A minibinder against a RimI-like acetylase

A surface that mixes carboxylates, exposed loop backbone and small hydrophobic patches is an awkward one to bind, because each polar group stripped of water needs a new partner. That was the problem posed by this site on the ribosomal protein S18 acetylase RimI-like enzyme from Actinomycetes. All structures and binding outcomes here were predicted computationally, not measured.

Target sequence: MDLRTAKAADLDRIAALDDSFTTDTVFDVVAVPDGFTLRPKPVDPPLHKVFPQDDPDGTVFVAADGSRVRGFVVVDLEDWHRRLVIQQVTVAPGHRGLGIGRALVEHACAHGREHGALTAWLETSTVNVPAIRAYQRMGFTLCGLDTTFYRGTPAEGETALFFARSL

Starting binder, 67 residues: GEITPELQARLDRVGAKPDLEDAQVGVLARWIKKNGLVEVLISDEAVERAYFRFVKDREERRFERRR

The two are predicted to dock like this:
Amino acid sequence: MDLRTAKAADLDRIAALDDSFTTDTVFDVVAVPDGFTLRPKPVDPPLHKVFPQDDPDGTVFVAADGSRVRGFVVVDLEDWHRRLVIQQVTVAPGHRGLGIGRALVEHACAHGREHGALTAWLETSTVNVPAIRAYQRMGFTLCGLDTTFYRGTPAEGETALFFARSL
Amino acid sequence: GEITPELQARLDRVGAKPDLEDAQVGVLARWIKKNGLVEVLISDEAVERAYFRFVKDREERRFERRR
Repeated sequence: MDLRTAKAADLDRIAALDDSFTTDTVFDVVAVPDGFTLRPKPVDPPLHKVFPQDDPDGTVFVAADGSRVRGFVVVDLEDWHRRLVIQQVTVAPGHRGLGIGRALVEHACAHGREHGALTAWLETSTVNVPAIRAYQRMGFTLCGLDTTFYRGTPAEGETALFFARSL
Repeated sequence: GEITPELQARLDRVGAKPDLEDAQVGVLARWIKKNGLVEVLISDEAVERAYFRFVKDREERRFERRR
């Protein structure tokens, strides 16, 4: 498995990767004194989330096995506050649970550090519990939320959760 | 239409100005094909204008990718 910067030749394989997920659990955001907490809530039947297919908007790193792309990460550097924004992490369904997502995120974080970023930061939805748990295992912590973030989008009703990690 | 070698060379020159990564030049080429612009982008200046339109489109679409 090779971690490298994507090339134009990788774009068809990136577009072909299935980035959907299924979860039997979502988070509710619950107000508590002086803040919020996340409360897991079972969902039955399990929720299946499909995302619009767009070409990546940012720097892309791939996890490749020869010519086969097994996963990718899309990032953007925001210079004014020295932030690496992780826009997307996708691992092929048959290759999930093997540490590829973690390897992609660590590769992106090393890139960010080399370019002067102090923080890795991402946005995800309360329904994407598999991703939330994975990011938490990678050392990301909840740093904010916005109950209005998805208003007017296909994700309306979900809450945006913001996670960050020091680089 | 397909990206001709001449158009690819223009894309590479225009992408070099903001130091675009190879994959991002590839994304621009895919956007040009999707929007039917291959036959009308006959100068570096025309490609540069298309690039700025592409950037604006991506900024507008970012709201659809947040979830």

In the starting model, the binder's second helix lay against target A6, K7, A8, L11 and D12 and the loop around target D55. Binder R58 and R62, in and just after the third helix, paired with target D57. Each mutant was made from and compared with the reference, meaning the best design up to that point.

Mutant 1. A23E/E64R ranked far worse than the starting design. Binder A23 had rested against target A6 and K7, whereas E64 had no steady partner. The mutant could not be placed reliably. The cost of burying a carboxylate at position 23 was a plausible cause, though neither substitution was tested alone.

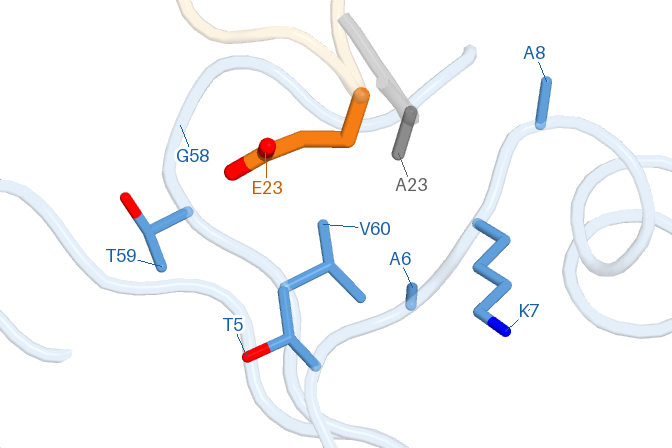
A23E overlaid on the earlier pose, with the old side chain gray, the new one orange and target residues, including A6, K7 and V60, blue. Only one of the repeated predictions is pictured each time, with dashes for its possible hydrogen bonds; some don't hold up in repeat predictions, and the text doesn't count them.

Mutant 2. R30F/R67K was strongly disfavored by the calculation, which found no convincing complex. Binder R30 had bridged target D12 and D55 while lying against target L11; R67 had only grazed target Y150 and A155. Phenylalanine cannot form salt bridges, making it the likelier culprit.

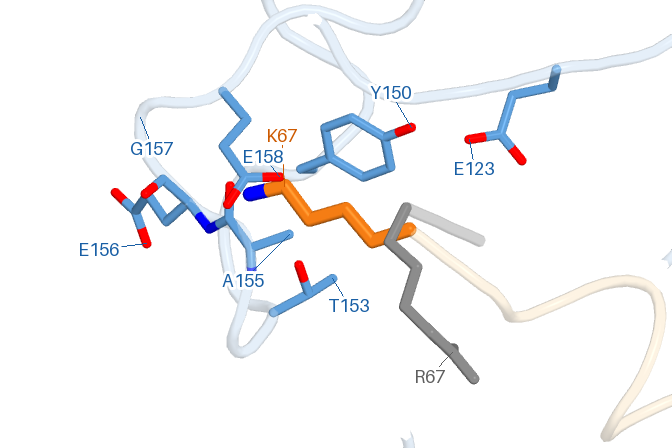
R67K overlaid on the earlier pose, near target Y150, A155 and E158.

Mutant 3. E64M/R65N/R67N ranked about level with the reference and was not kept. In a shifted pose, binder N65 hydrogen-bonded to target K49, E158 and, through its backbone, E123, and leaned on target Y150. M64 and N67 made only glancing contacts. Binder Q24 lost its bond to the target P56 backbone, perhaps offsetting the gains.

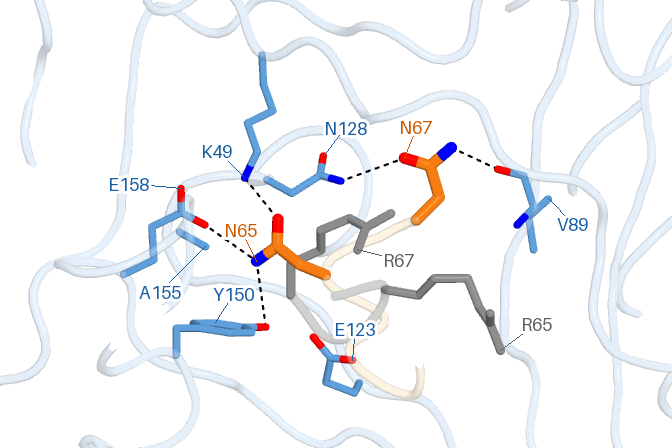
R67N and R65N near target K49, E123, N128 and E158, with the old binder overlaid on the new pose.

Mutant 4. E21Q/R30K/R65A was expected to be a much weaker binder, and its placement was uncertain. Binder E21 had hydrogen-bonded to target T59, and R65 had brushed target D54 and D57. Lysine preserved the charge at position 30 but may not have spanned two carboxylates as guanidinium can; the other substitutions could also have contributed.

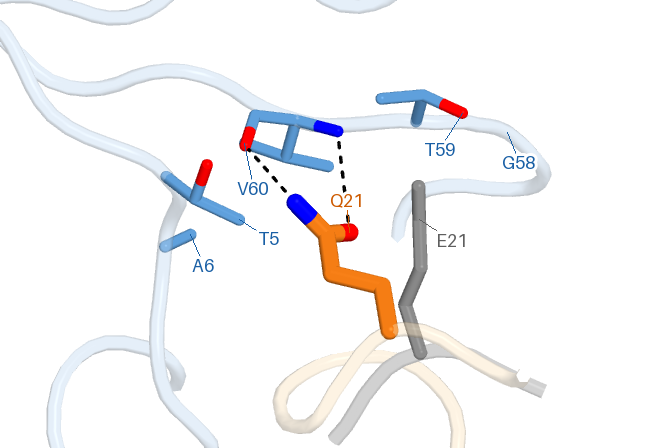
E21Q beside target T5, G58 and T59.

Mutant 5. With Q24V/R62E, the design ranked far worse and had no dependable pose. Valine could not reproduce the hydrogen bonds from binder Q24 to the backbone of target P56 and G58. Glutamate reversed the charge that had paired binder R62 with target D57. Either loss might have been enough.

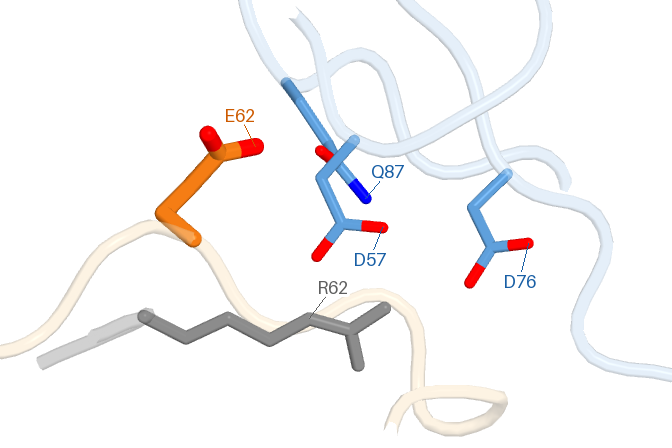
R62E overlaid on the earlier pose, with target D57, D76 and Q87.

Mutant 6. D22P/A23G was heavily disfavored. Binder D22 had hydrogen-bonded to the target A8 backbone, next to the contact between A23 and target A6 and K7. No trustworthy complex emerged, possibly because both side-chain interactions were removed and glycine also loosened the helix.

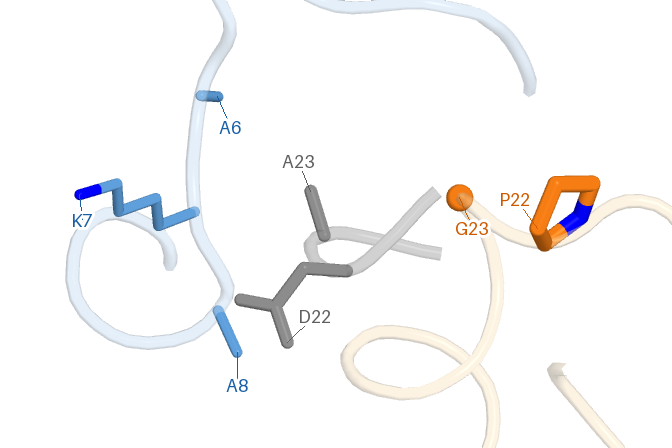
A23G and D22P overlaid on the earlier pose, beside target A6, K7 and A8.

Mutant 7. A23V/R67A ranked better and became the reference. Binder V23 retained the contacts with target A6 and K7 and also reached target L11, as a larger nonpolar group might. At the tail, A67 lightly touched target E123, T124 and N128, where R67 had grazed target Y150 and A155. Fuller packing, a smaller terminal residue or both could have explained the gain.

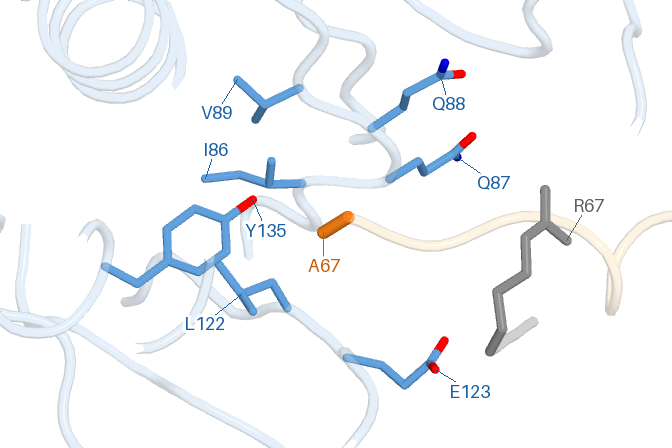
R67A among target Q87, L122, E123 and Y135, with the old binder overlaid on the new pose.

Mutant 8. L11I/A46D/E64Q was favored by the calculation, and all three substitutions were carried forward. Binder positions 11 and 46 had no steady target contact before or after. E64 had rested on target P52, whereas Q64 hydrogen-bonded to target K49 and E158 and lay against target Y150. Neighboring binder R65 gained packing against target Q87 and E123 and a backbone hydrogen bond to the latter. An amide both donates and accepts hydrogen bonds, so it plausibly suited a lysine and glutamate pair, although its effect was not isolated.

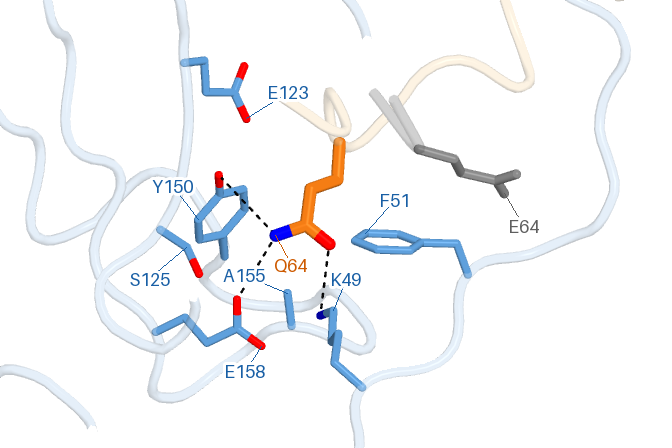
E64Q with target K49, Y150 and E158.

Mutant 9. I42V/K56R left the ranking essentially unchanged, and the reference stood. Both substitutions were conservative, and neither position engaged the target in either model.

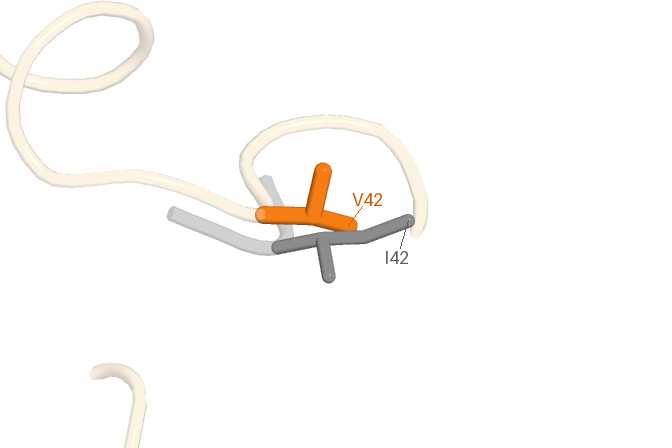
I42V, with no target residue close enough to draw.

Mutant 10. V27L/R66F/A67Q ranked far worse. In the reference, binder R66 formed salt bridges with target D19 and D54 and paired its backbone with target Q87 and V89, while A67 nestled against target L122 and Y135. Neither F66 nor Q67 held a steady contact. Binder L27 kept target L11 and D55 and added P56, but the pose shifted, separating binder E21 from target T59 and V23 from target V60. A new salt bridge from binder R65 to target D57 apparently could not compensate.

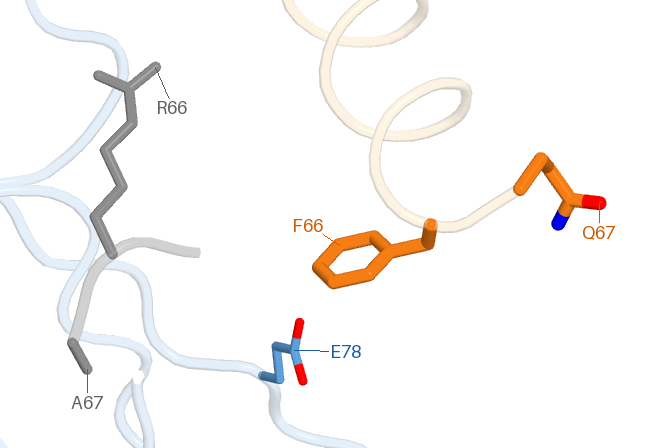
A67Q and R66F near target E78, with the old binder overlaid on the new pose.

Mutant 11. D12N/L28F was neither favored nor disfavored, and was dropped. These binder positions made no lasting contact with the target, even with the larger ring at 28.

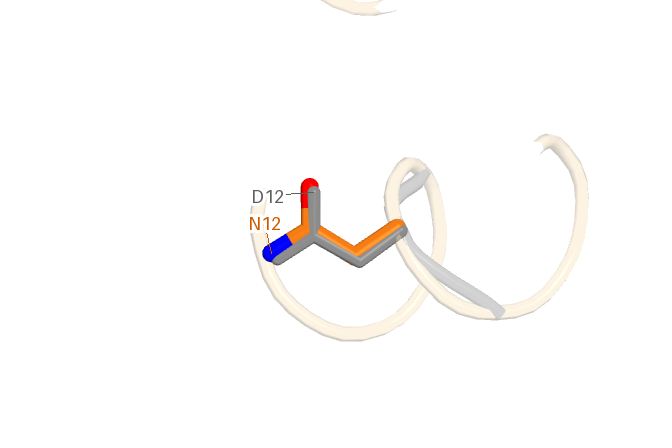
Binder D12N, with no target residue within drawing range.

Mutant 12. For D22T/Q64E/R66I, the expectation was a far weaker binder. The pose moved, and T22 merely brushed target A8, whose backbone D22 had bonded. Binder E64 lost the glutamine's partners, and I66 traded the arginine's polar network for contact with target F149. Binder R58 and R65 also lost hydrogen bonds. Disruption of the tail probably mattered, but the blame could not be divided.

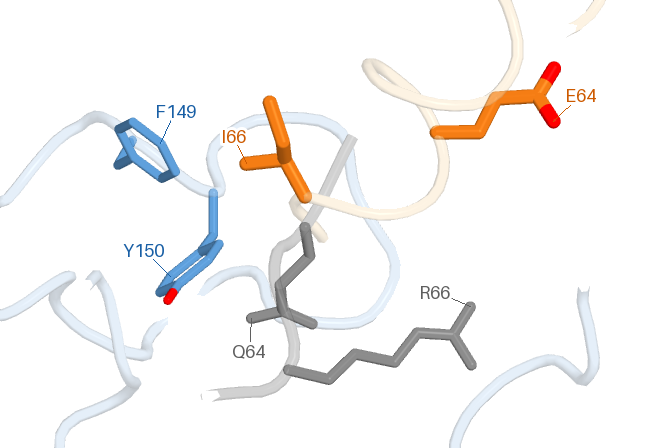
R66I and Q64E near target F149 and Y150, with the old binder overlaid on the new pose.

Mutant 13. V27L/R30F/Q64T was strongly disfavored and yielded no credible binding mode. Phenylalanine again removed the charge facing target D12 and D55, leucine added bulk beside target L11, and threonine was probably too short to link target K49 and E158.

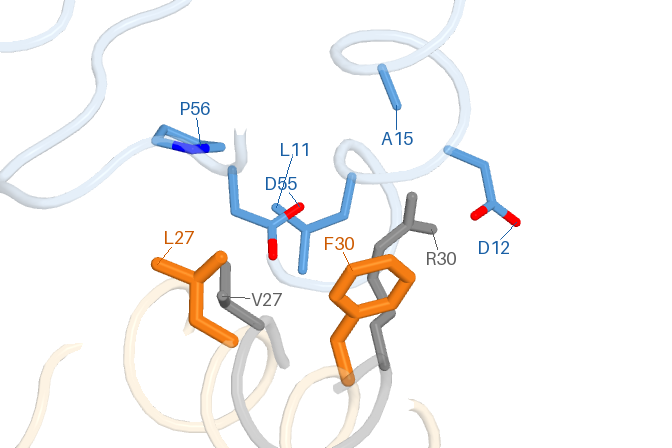
R30F and V27L against target L11, D12, D55 and P56.

Mutant 14. D12N/I42V/E59A ranked alongside the reference without replacing it. None of these binder positions held the target before or after, so the two acidic groups seemed dispensable.

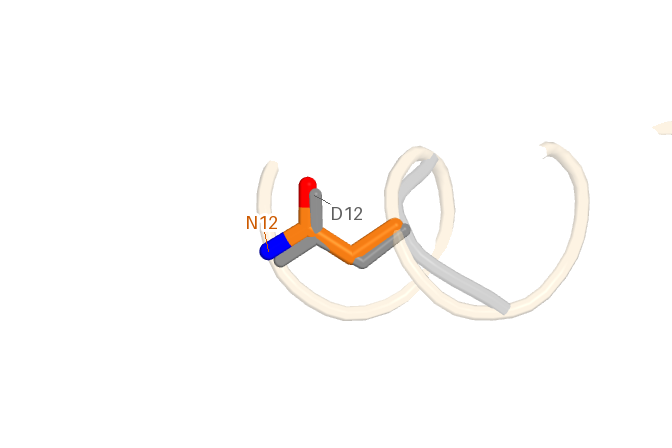
Binder D12N, with no target residue near enough to show.

Mutant 15. E2K/Q24E/V27R ranked much worse. Binder position 2 stayed out of contact. E24 lost the glutamine's bonds to the backbone of target P56 and G58, consistent with a carboxylate's inability to donate hydrogen bonds. Binder R27 took over those partners and still touched target L11, but binder E21 lost target T59 and V23 lost target A6. Supplying the donor from another position apparently did not preserve the helix's fit.

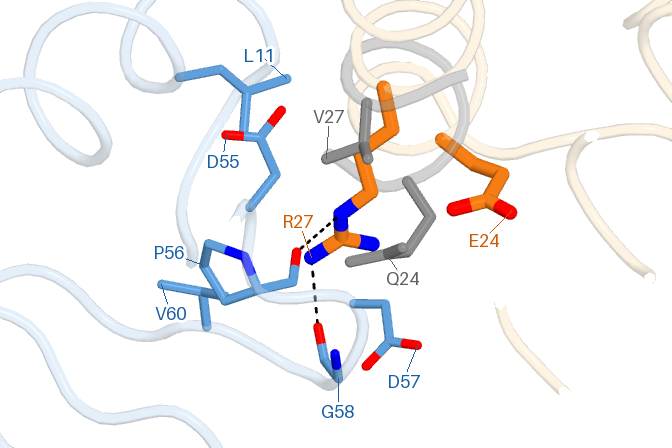
V27R and Q24E with target L11, P56, D57 and G58.

Mutant 16. Q24N/R61Y/A67T was expected to bind far more weakly, and no pose could be trusted. Asparagine shortened the amide's reach toward target P56 and G58, and tyrosine removed the charge pairing binder R61 with target D54. Threonine may also have crowded the alanine's place beside target L122 and Y135.

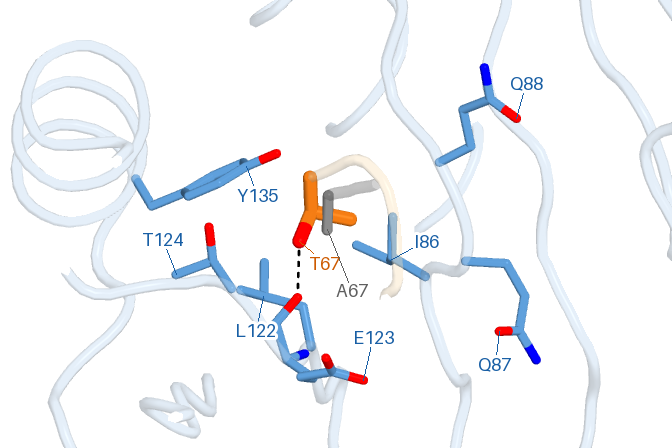
A67T among target Q87, L122, T124 and Y135.

Mutant 17. L28F/E59A made no appreciable difference to the ranking and was not retained. Neither position contacted the target steadily. Binder R58 lost its hydrogen bond to the target P56 backbone, suggesting that this bond contributed little.

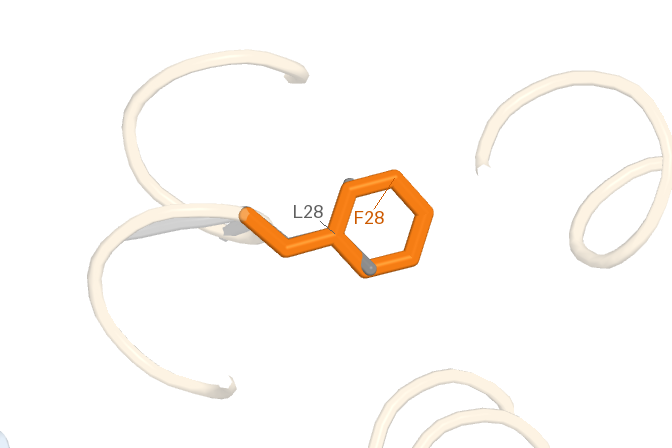
L28F, with no target residue close enough to appear.

Mutant 18. D22N/R30Q was sharply disfavored, leaving the binder without a well-defined position. Both amides could still hydrogen-bond in principle, but neither carried a charge. The result suggested a need for the salt bridges to target D12 and D55, the carboxylate at the target A8 backbone, or both.

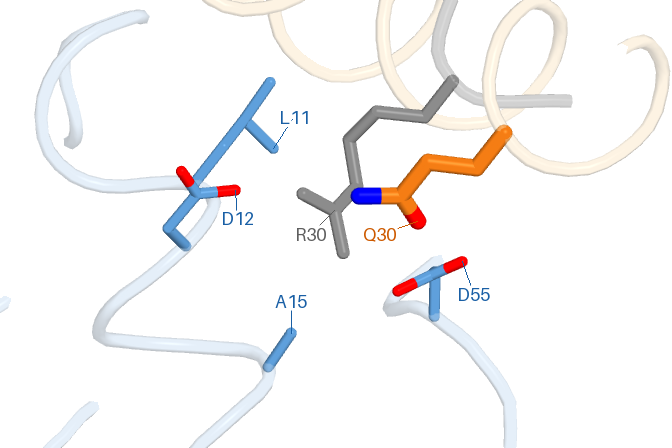
R30Q facing target L11, D12, A15 and D55.

Mutant 19. D22L/R58Y/R66K ranked far worse, with no reliable complex to inspect. Leucine could not hydrogen-bond to the target A8 backbone, and tyrosine could not form a salt bridge with target D57. Lysine kept the charge for target D19 and D54 but lacked arginine's broad array of donors. Any of these could have contributed.

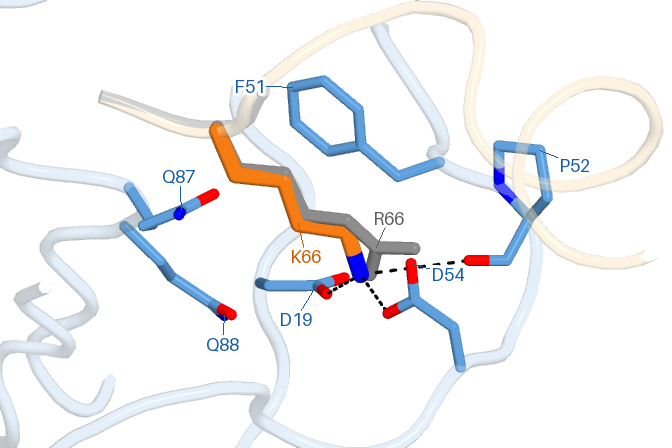
R66K with target D19, F51, P52 and D54.

The best design overall was mutant 8, carrying L11I/A23V/A46D/E64Q/R67A. It ranked far better than the start, and its interface was predicted with confidence.

Final sequence: GEITPELQARIDRVGAKPDLEDVQVGVLARWIKKNGLVEVLISDEDVERAYFRFVKDREERRFQRRA

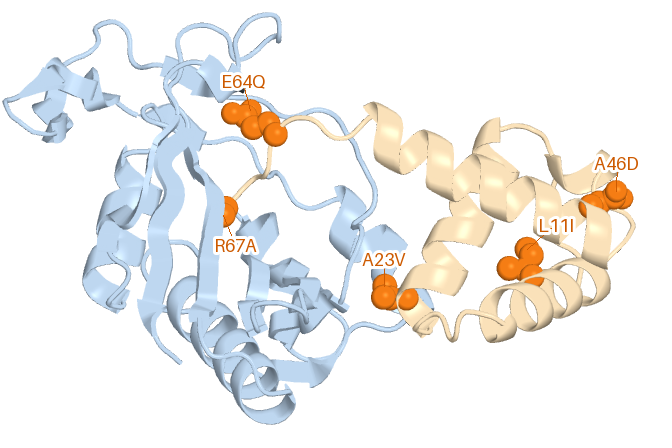
The final complex, with the target pale blue, the binder pale orange and side chains that differ from the start as orange spheres.

The predictions favored a binder that held this target in two regions, although substitutions always came in groups, so individual preferences remained inferences. In and just before the second helix, they favored E21 and D22 as hydrogen-bond partners for target T59 and the A8 backbone, compact valines at 23 and 27 against target L11, and Q24 as a donor to the target P56 and G58 backbone. Binder R30 met target D12 and D55, while R58 and R61 in the third helix answered target D57 and D54.

In the tail, the favored arrangement was a neutral amide at 64 between target K49 and E158, R65 against target E123, and R66 reaching target D19 and D54. A small alanine at 67 fitted beside target L122 and Y135, with the tail's backbone bonded to target Q87 and V89. The calculations argued against combinations that replaced D22, Q24, R30 or R66, even conservatively, put a charge or glycine at 23, or enlarged V27 or A67. Mutants confined to positions away from the interface made little predicted difference.